Scientist: The target is a phage tail assembly chaperone from Aurantimonadaceae, possibly just one domain of it: MMTRLAEERIRIKLGDTVVELVPTLRAALCLARRYGTYGALIDKLAEGSTTAFADAIEAGAGIAGAGDLIHAQADSDGYFAVIARLAPPLIDFVISLAGPMSDDKGDDRTTGEPITFAEHHEQLFEFATGWLRWTPAEAWAATPAEIKTAKRGHEAMLRWLYGGEEAQTQKTKGKGAISDRIRGFFARQPA

The starting design is a 63-residue minibinder: NDAAEFIKALVKIIKEALKEIAEKIKKNGGDDDNDKKEKKLFKEYVSAAKILAKELDKYKFKF

Modelled complex:
């Protein structure tokens, strides 16, 4: 279920066409607006709705006309064969749109109150553009997992540079000056 | 996280059922006994997917 970072691309074959689905924030917003919730989308996939299959593929691959391709495959191979073939990767895709759910046992990357997926995706976009200084285009093209990983790295850098002064004084008294930590941090890749 | 592990298990069940459906369709080539086997497996898939849908909508994220 949990796809690893870099392995979030899902390839599916529609006749002679191979499409690659990426669970981007843009796809997440598009499908959430259309279906209301990801559970509603899953319900439509379970019902065998070719509209839902096409919407997910089009959102994930950035293409149009997936419905025609699905219907052509159903005419060739049979409706149930197509559903059985397409549903597994599309369910993986929808789970990826929701974002990392079982991050790890140490879920200390997130310290705030639990939030809805809609709030989650909005906050990911805000973090990417506002704190990471990504362009909107970069943020829309990124996946929730990519942004959460970048957020973790950004926050770790801030803790190291500024020490979360309160937390560091509790943990590691008498450690070196902040300037030493800054030098160590940037010395890892001398040009 | 118990909720994330339950969702993961549901996805696994769904994928196994769908994989089995696809394999049976290939082997049977459209025989009439397909209806019984495929119907049972599709019911399993639909049942698990409906539960997955509910669990996914209840899931809370931490930012």
């Amino acid at each position: 279920m949990m796809t690893r970072l870099a392995e979030e691309r899902i390839r599916i074959k529609l006749g002679d066409t191979v499409v690659e689905l990426v669970p981007t924030l843009r796809a997440a917003l598009c499908l959430a607006r259309r279906y209301g919730t990801y559970g509603a989308l899953i319900d439509k996939l379970a019902e065998g709705s070719t509209t839902a299959f096409a919407d997910a593929i089009e959102a994930g691959a950035g293409i149009a006309g997936a419905g025609d391709l699905i219907h052509a495959q159903a005419d060739s191979d049979g409706y149930f064969a197509v559903i059985a073939r397409l549903a597994p990767p599309l369910i993986d895709f929808v789970i990826s749109l929701a974002g990392p759910m079982s991050d790890d046992k140490g879920d200390d990357r997130t310290t705030g109150e639990p939030i809805t997926f809609a709030e989650h995706h909005e906050q990911l976009f805000e973090f990417a553009t506002g704190w990471l200084r990504w362009t909107p285009a970069e943020a829309w093209a990124a996946t929730p997992a990519e942004i959460k990983t970048a957020k973790r790295g950004h926050e770790a850098m801030l803790r190291w540079l500024y020490g979360g002064e309160e937390a560091q004084t509790q943990k590691t008294k008498g450690k070196g000056a902040i300037s030493d930590r800054i030098r160590g941090f940037f010395a890892r890749q001398p040009a | 996280n118990d909720a994330a592990e339950f969702i993961k298990a549901l996805v696994k069940i769904i994928k196994e059922a769908l994989k089995e459906i696809a394999e049976k369709i290939k082997k049977n080539g459209g025989d009439d006994d397909n209806d019984k086997k495929e119907k049972k497996l599709f019911k399993e898939y639909v049942s698990a997917a409906k539960i997955l849908a509910k669990e996914l909508d209840k899931y809370k994220f931490k930012f």

How does it sit?

Colleague: Its two helices lie against target helices, covering a largely hydrophobic stretch from target F80 to I95. Its tail runs along a target loop and ends with binder F63 among target Q123, L124, F127 and K151. All the structures and outcomes here are computed predictions, judged at the interface, and none is measured.

Scientist: With that design as the reference, what does A4V/I7W do?

Colleague: Both original residues touch target M101, and A4 also meets S102. The mutant is far inferior by the score. The binder shifts, and V4 has no lasting contact, though W7 still reaches M101. Tryptophan's bulk may be responsible, but the replacements aren't separated.

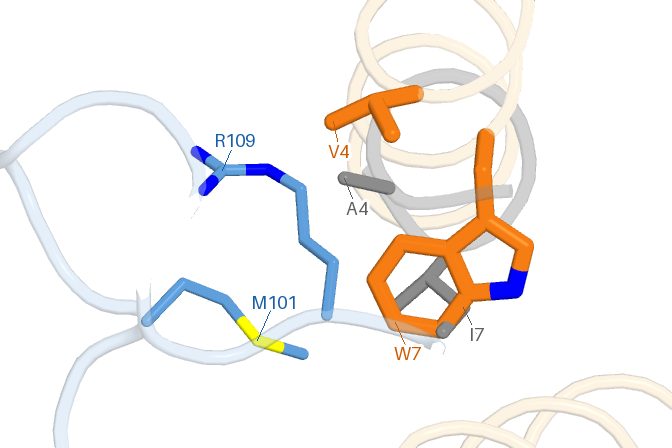
A4V/I7W near target M101 and R109, with the old binder overlaid on the new pose, old side chains gray, new ones orange and target residues blue. Each close-up shows one of several predicted models, with close polar atoms joined by dashes; the description keeps to bonds found in a majority of the models.

Scientist: And L52N/L56D?

Colleague: L52 rests on target I42, and L56 on target Y38, I95 and M101. By the score, this is much inferior, with no reliable placement for the binder. Burying an amide and a charge against hydrophobic side chains is probably costly.

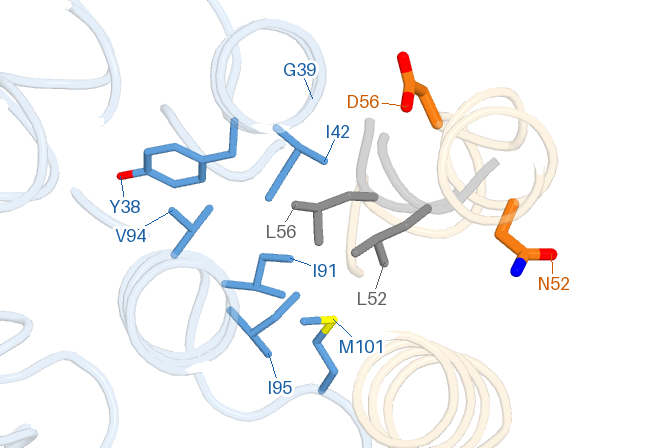
L52N/L56D overlaid on the earlier pose, near target Y38, I42, I95 and M101.

Scientist: What about I21L/I25E/K50D/L52A?

Colleague: I21 touches target A84, I25 meets F80 and A81, K50 grazes D43, and L52 covers I42. The result is far inferior, and the pose is uncertain. Plausibly, glutamate suits the nonpolar patch poorly, aspartate repels target D43, and alanine leaves a gap.

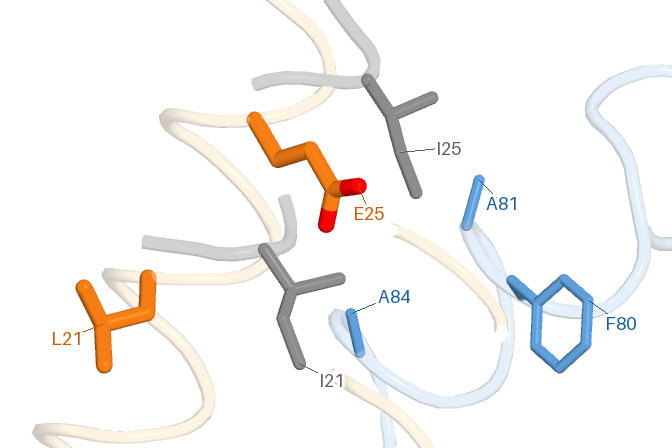
I21L and I25E overlaid on the earlier pose, beside target F80, A81 and A84.

Scientist: How does V11Q/L18M fare?

Colleague: V11 contacts target M1, I91 and I95, while L18 lies over A84, A87 and P88. The score is essentially level, so the reference stays. Q11 hydrogen-bonds to target D92 and keeps I95, and M18 touches I83, A84 and P88. This looks like an even exchange of contacts.

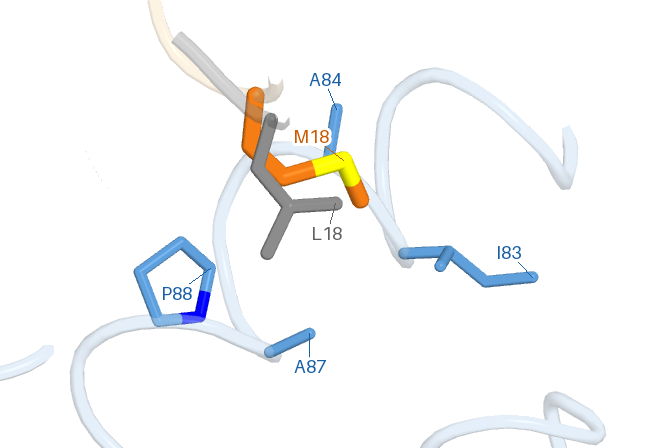
L18M with target I83, A84, A87 and P88.

Scientist: And I7V/L18F?

Colleague: These replace the isoleucine on target M101 and that same leucine over A84, A87 and P88. The mutant comes out far inferior, without a trustworthy pose. A rigid ring may crowd the target helix, or valine may fall short of M101.

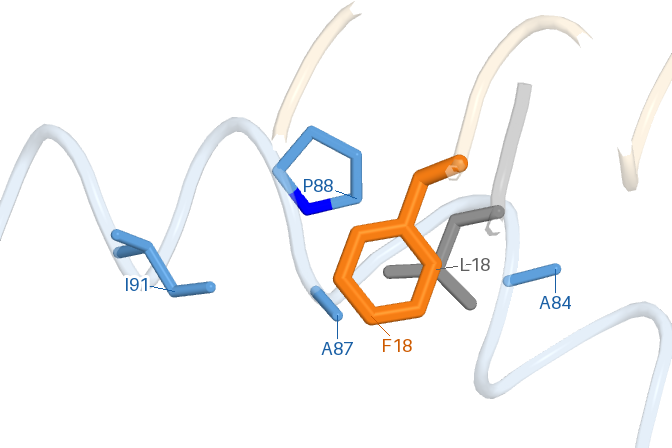
L18F with target A84, A87, P88 and I91.

Scientist: What happens with A4V/F61P?

Colleague: A4 sits by target M101 and S102. F61 touches target A98, F117 and H120, and its backbone hydrogen-bonds to that of I115. This mutant is superior by the score and becomes the reference. V4 keeps M101, while P61 preserves the backbone bond and lies against I115, T116, F117 and H120. Proline may hold the tail in a suitable shape, though valine could contribute too.

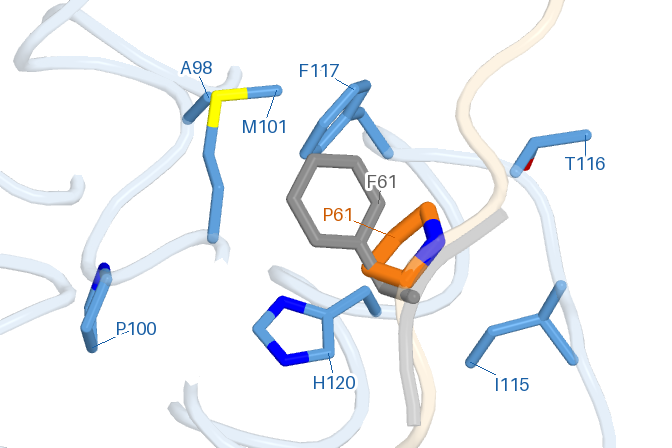
F61P with target A98, I115, T116, F117 and H120.

Scientist: From there, F42V/P61M?

Colleague: F42 leans on target I83, and P61 holds the loop around I115. The score rates it inferior. V42 no longer reaches the target steadily. M61 still touches I115, F117 and H120, but lacks the backbone bond. Either loss could matter.

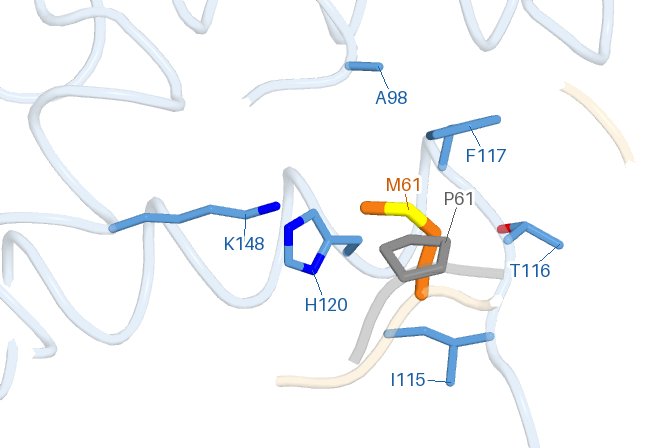
P61M with target I115, T116, F117 and H120.

Scientist: What of L18V/I25L?

Colleague: In this reference, L18 touches target A87 and P88, and I25 touches F80 and A81. The mutant is inferior by a wide margin. V18 meets A84 and P88, L25 keeps the same partners, and binder K15 loses its packing against target P88 and D92. The shorter valine may seat the helix differently, but the contacts don't explain so large a drop.

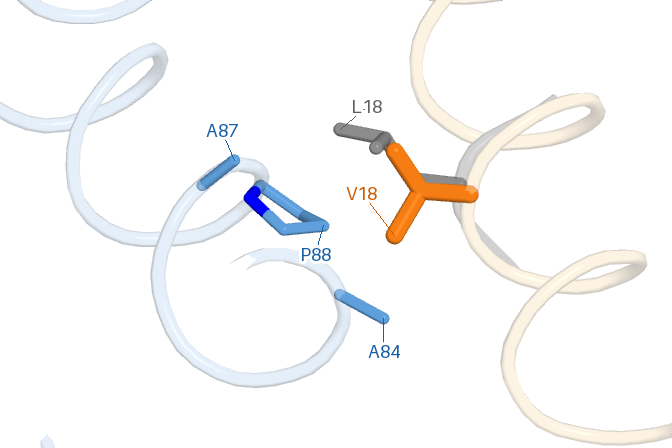
L18V with target A84, A87 and P88.

Scientist: And D2S/I21M/A22L/K50Y?

Colleague: D2 has no regular partner, I21 touches target A84, and A22 only brushes it. K50 forms salt bridges with target D43 and E47. By the score this one is superior, and all its replacements join A4V/F61P in the new reference. S2 hydrogen-bonds to target D103, M21 adds F80, and L22 spans A81, A84 and R85. Y50 gives up the salt bridges to lie against D43 and A46. Broader packing and one less negative charge near D103 probably help, though no single replacement can take the credit.

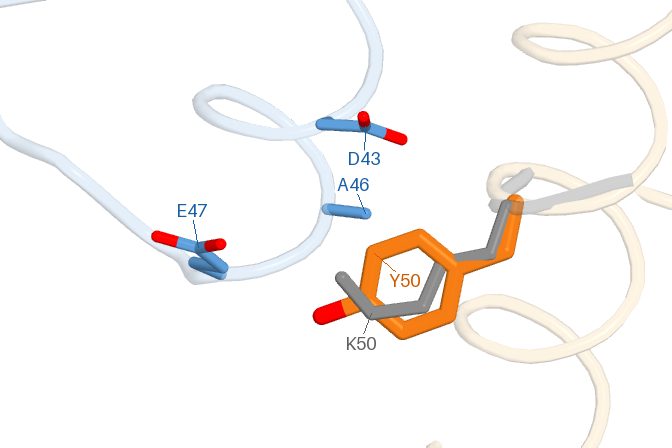
K50Y with target D43, A46 and E47.

Scientist: How about I14M/K15I/L18I/V46A?

Colleague: I14 touches target I91, K15 pairs with D92, L18 covers A84 and P88, and V46 skims A46. This is far inferior to the reference, and no dependable pose emerges. Isoleucine cannot make the salt bridge to target D92, which is one possible cause.

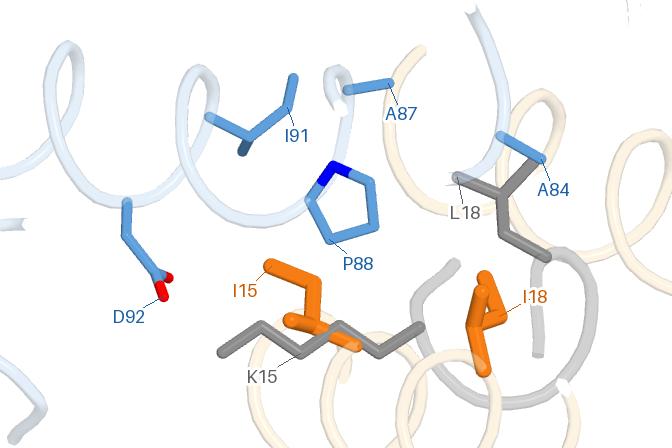
K15I and L18I with target A84, P88, I91 and D92.

Scientist: What does V11Q/L18M do in this background?

Colleague: Here V11 only grazes target I91, D92 and I95, and L18 sits on A84 and P88. The score is about unchanged, and the mutant isn't kept. Q11 hydrogen-bonds to target D92 and the M1 backbone, and M18 keeps leucine's partners. Binder S2 loses target D103, perhaps offsetting the new bonds.

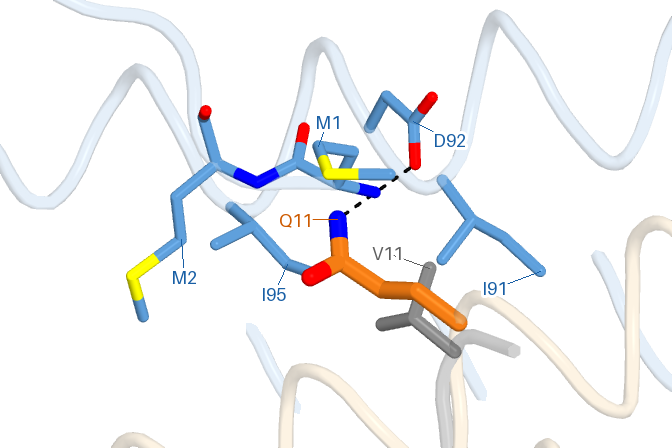
V11Q with target M1, M2, I91, D92 and I95.

Scientist: And S2L/V4Y/Y45R/K60L?

Colleague: S2 bonds to target D103, V4 touches M101 through D103, and K60 rests on P114. Y45 hydrogen-bonds to the target L45 backbone and touches A46 and A87. The score puts this mutant far below the reference, with its placement unresolved. Leucine removes serine's hydroxyl, and arginine brings charge to a nonpolar spot, so several causes are plausible.

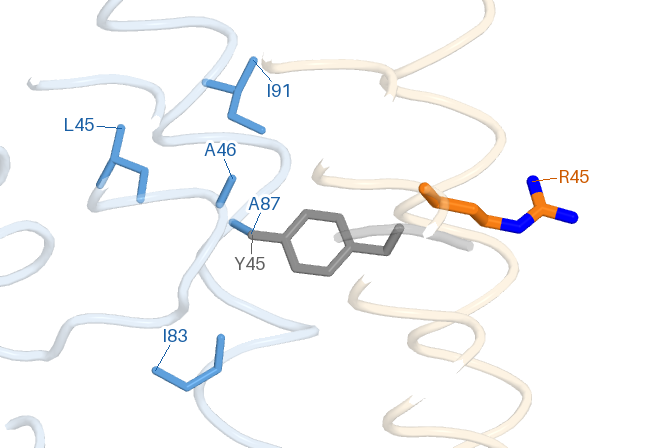
Y45R with target L45, A46, I83, A87 and I91.

Scientist: What about A17I/L18M?

Colleague: A17 makes no sustained target contact, and L18 lies on target A84 and P88. It is neither superior nor inferior to any clear degree, so the reference stands. I17 also stays off the target, while M18 adds I83. Flexible methionine seems an adequate substitute for leucine.

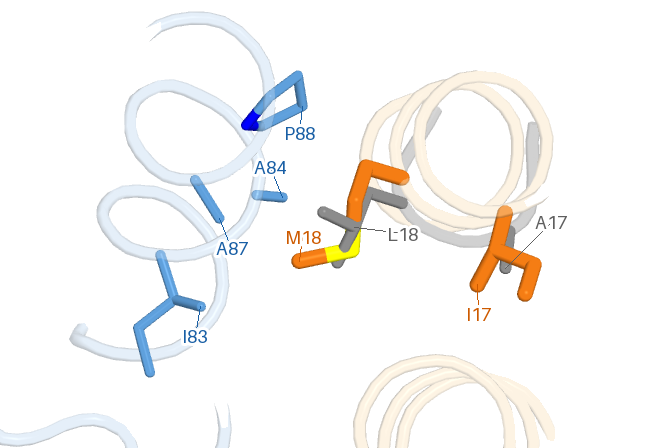
A17I/L18M with target I83, A84, A87 and P88.

Scientist: And K15I/L22Y/K62S/F63Y?

Colleague: K15 pairs with target D92, L22 covers A81, A84 and R85, and K62 touches P114. F63 nestles among target H120, Q123, L124, F127 and K151. The outcome is much inferior by the score, with no convincing pose. Losing the salt bridge is again a suspect, and either tyrosine might crowd its site.

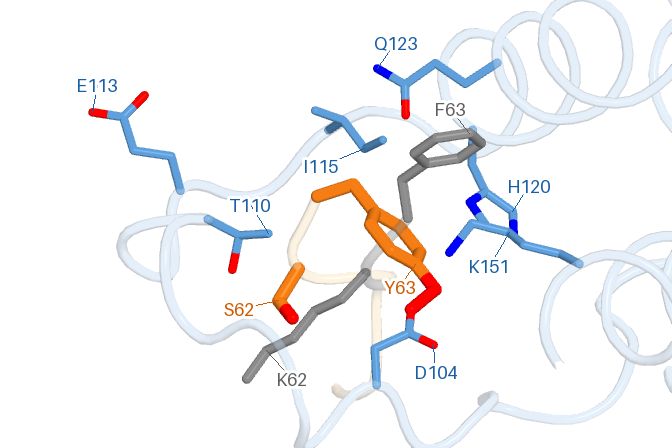
K62S and F63Y with target I115, H120, Q123 and K151.

Scientist: How does A3L/E38Y/Y50F/P61H turn out?

Colleague: The A3 backbone bonds to target D103, E38 brushes F80, Y50 touches D43 and A46, and P61 holds the I115 backbone. The mutant is inferior by the score. The pose moves, with L3 and Y38 making no stable contact, and F50 now meeting target L45, A46, L90, I91 and V94. H61 touches S102 and bonds through its backbone to H120 instead of I115. The new hydrophobic contacts apparently don't repay what the rearrangement costs.

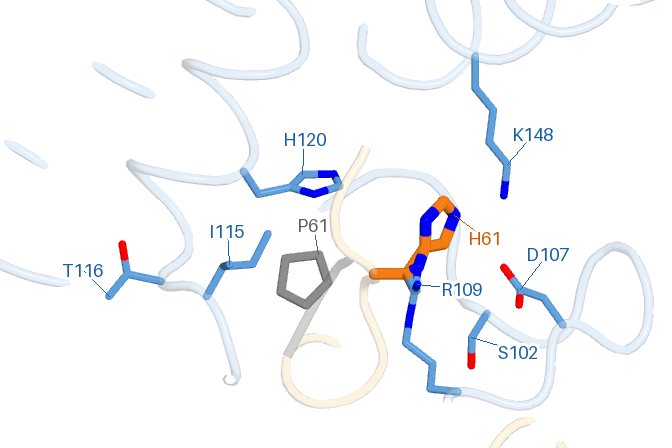
P61H with target S102, I115, T116 and H120.

Scientist: Which design is best overall?

Colleague: The one carrying D2S/A4V/I21M/A22L/K50Y/F61P. It is far superior to the start by the score, and its interface is predicted with confidence: NSAVEFIKALVKIIKEALKEMLEKIKKNGGDDDNDKKEKKLFKEYVSAAYILAKELDKYKPKF

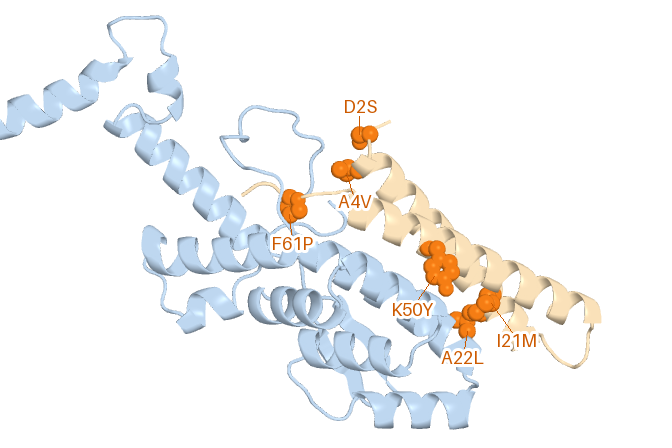
The final complex, with the target pale blue, the binder pale orange and side chains that differ from the start as orange spheres.

Scientist: So what does this target want from a binder?

Colleague: The predictions favor hydrophobic coverage of target F80 through I95. On the binder, that means leucine or methionine at 18, with I14, M21, L22, I25 and F42 around it, and nonpolar L52 and L56 toward target I95 and M101. They also favor keeping the polar links: binder K15 to target D92, Y45 to the L45 backbone, D57 to T37, and S2 to D103. Position 11 tolerates valine or glutamine, and tyrosine serves at 50. In the tail, the preferred arrangement has P61 bonded to the target I115 backbone and F63 against target L124 and F127.

Most replacements came in groups, so the warnings are tentative. The predictions argue against putting charges on the hydrophobic face, removing K15, placing tryptophan at 7, using an aromatic or beta-branched residue at 18, and giving up the tail's backbone bond to target I115.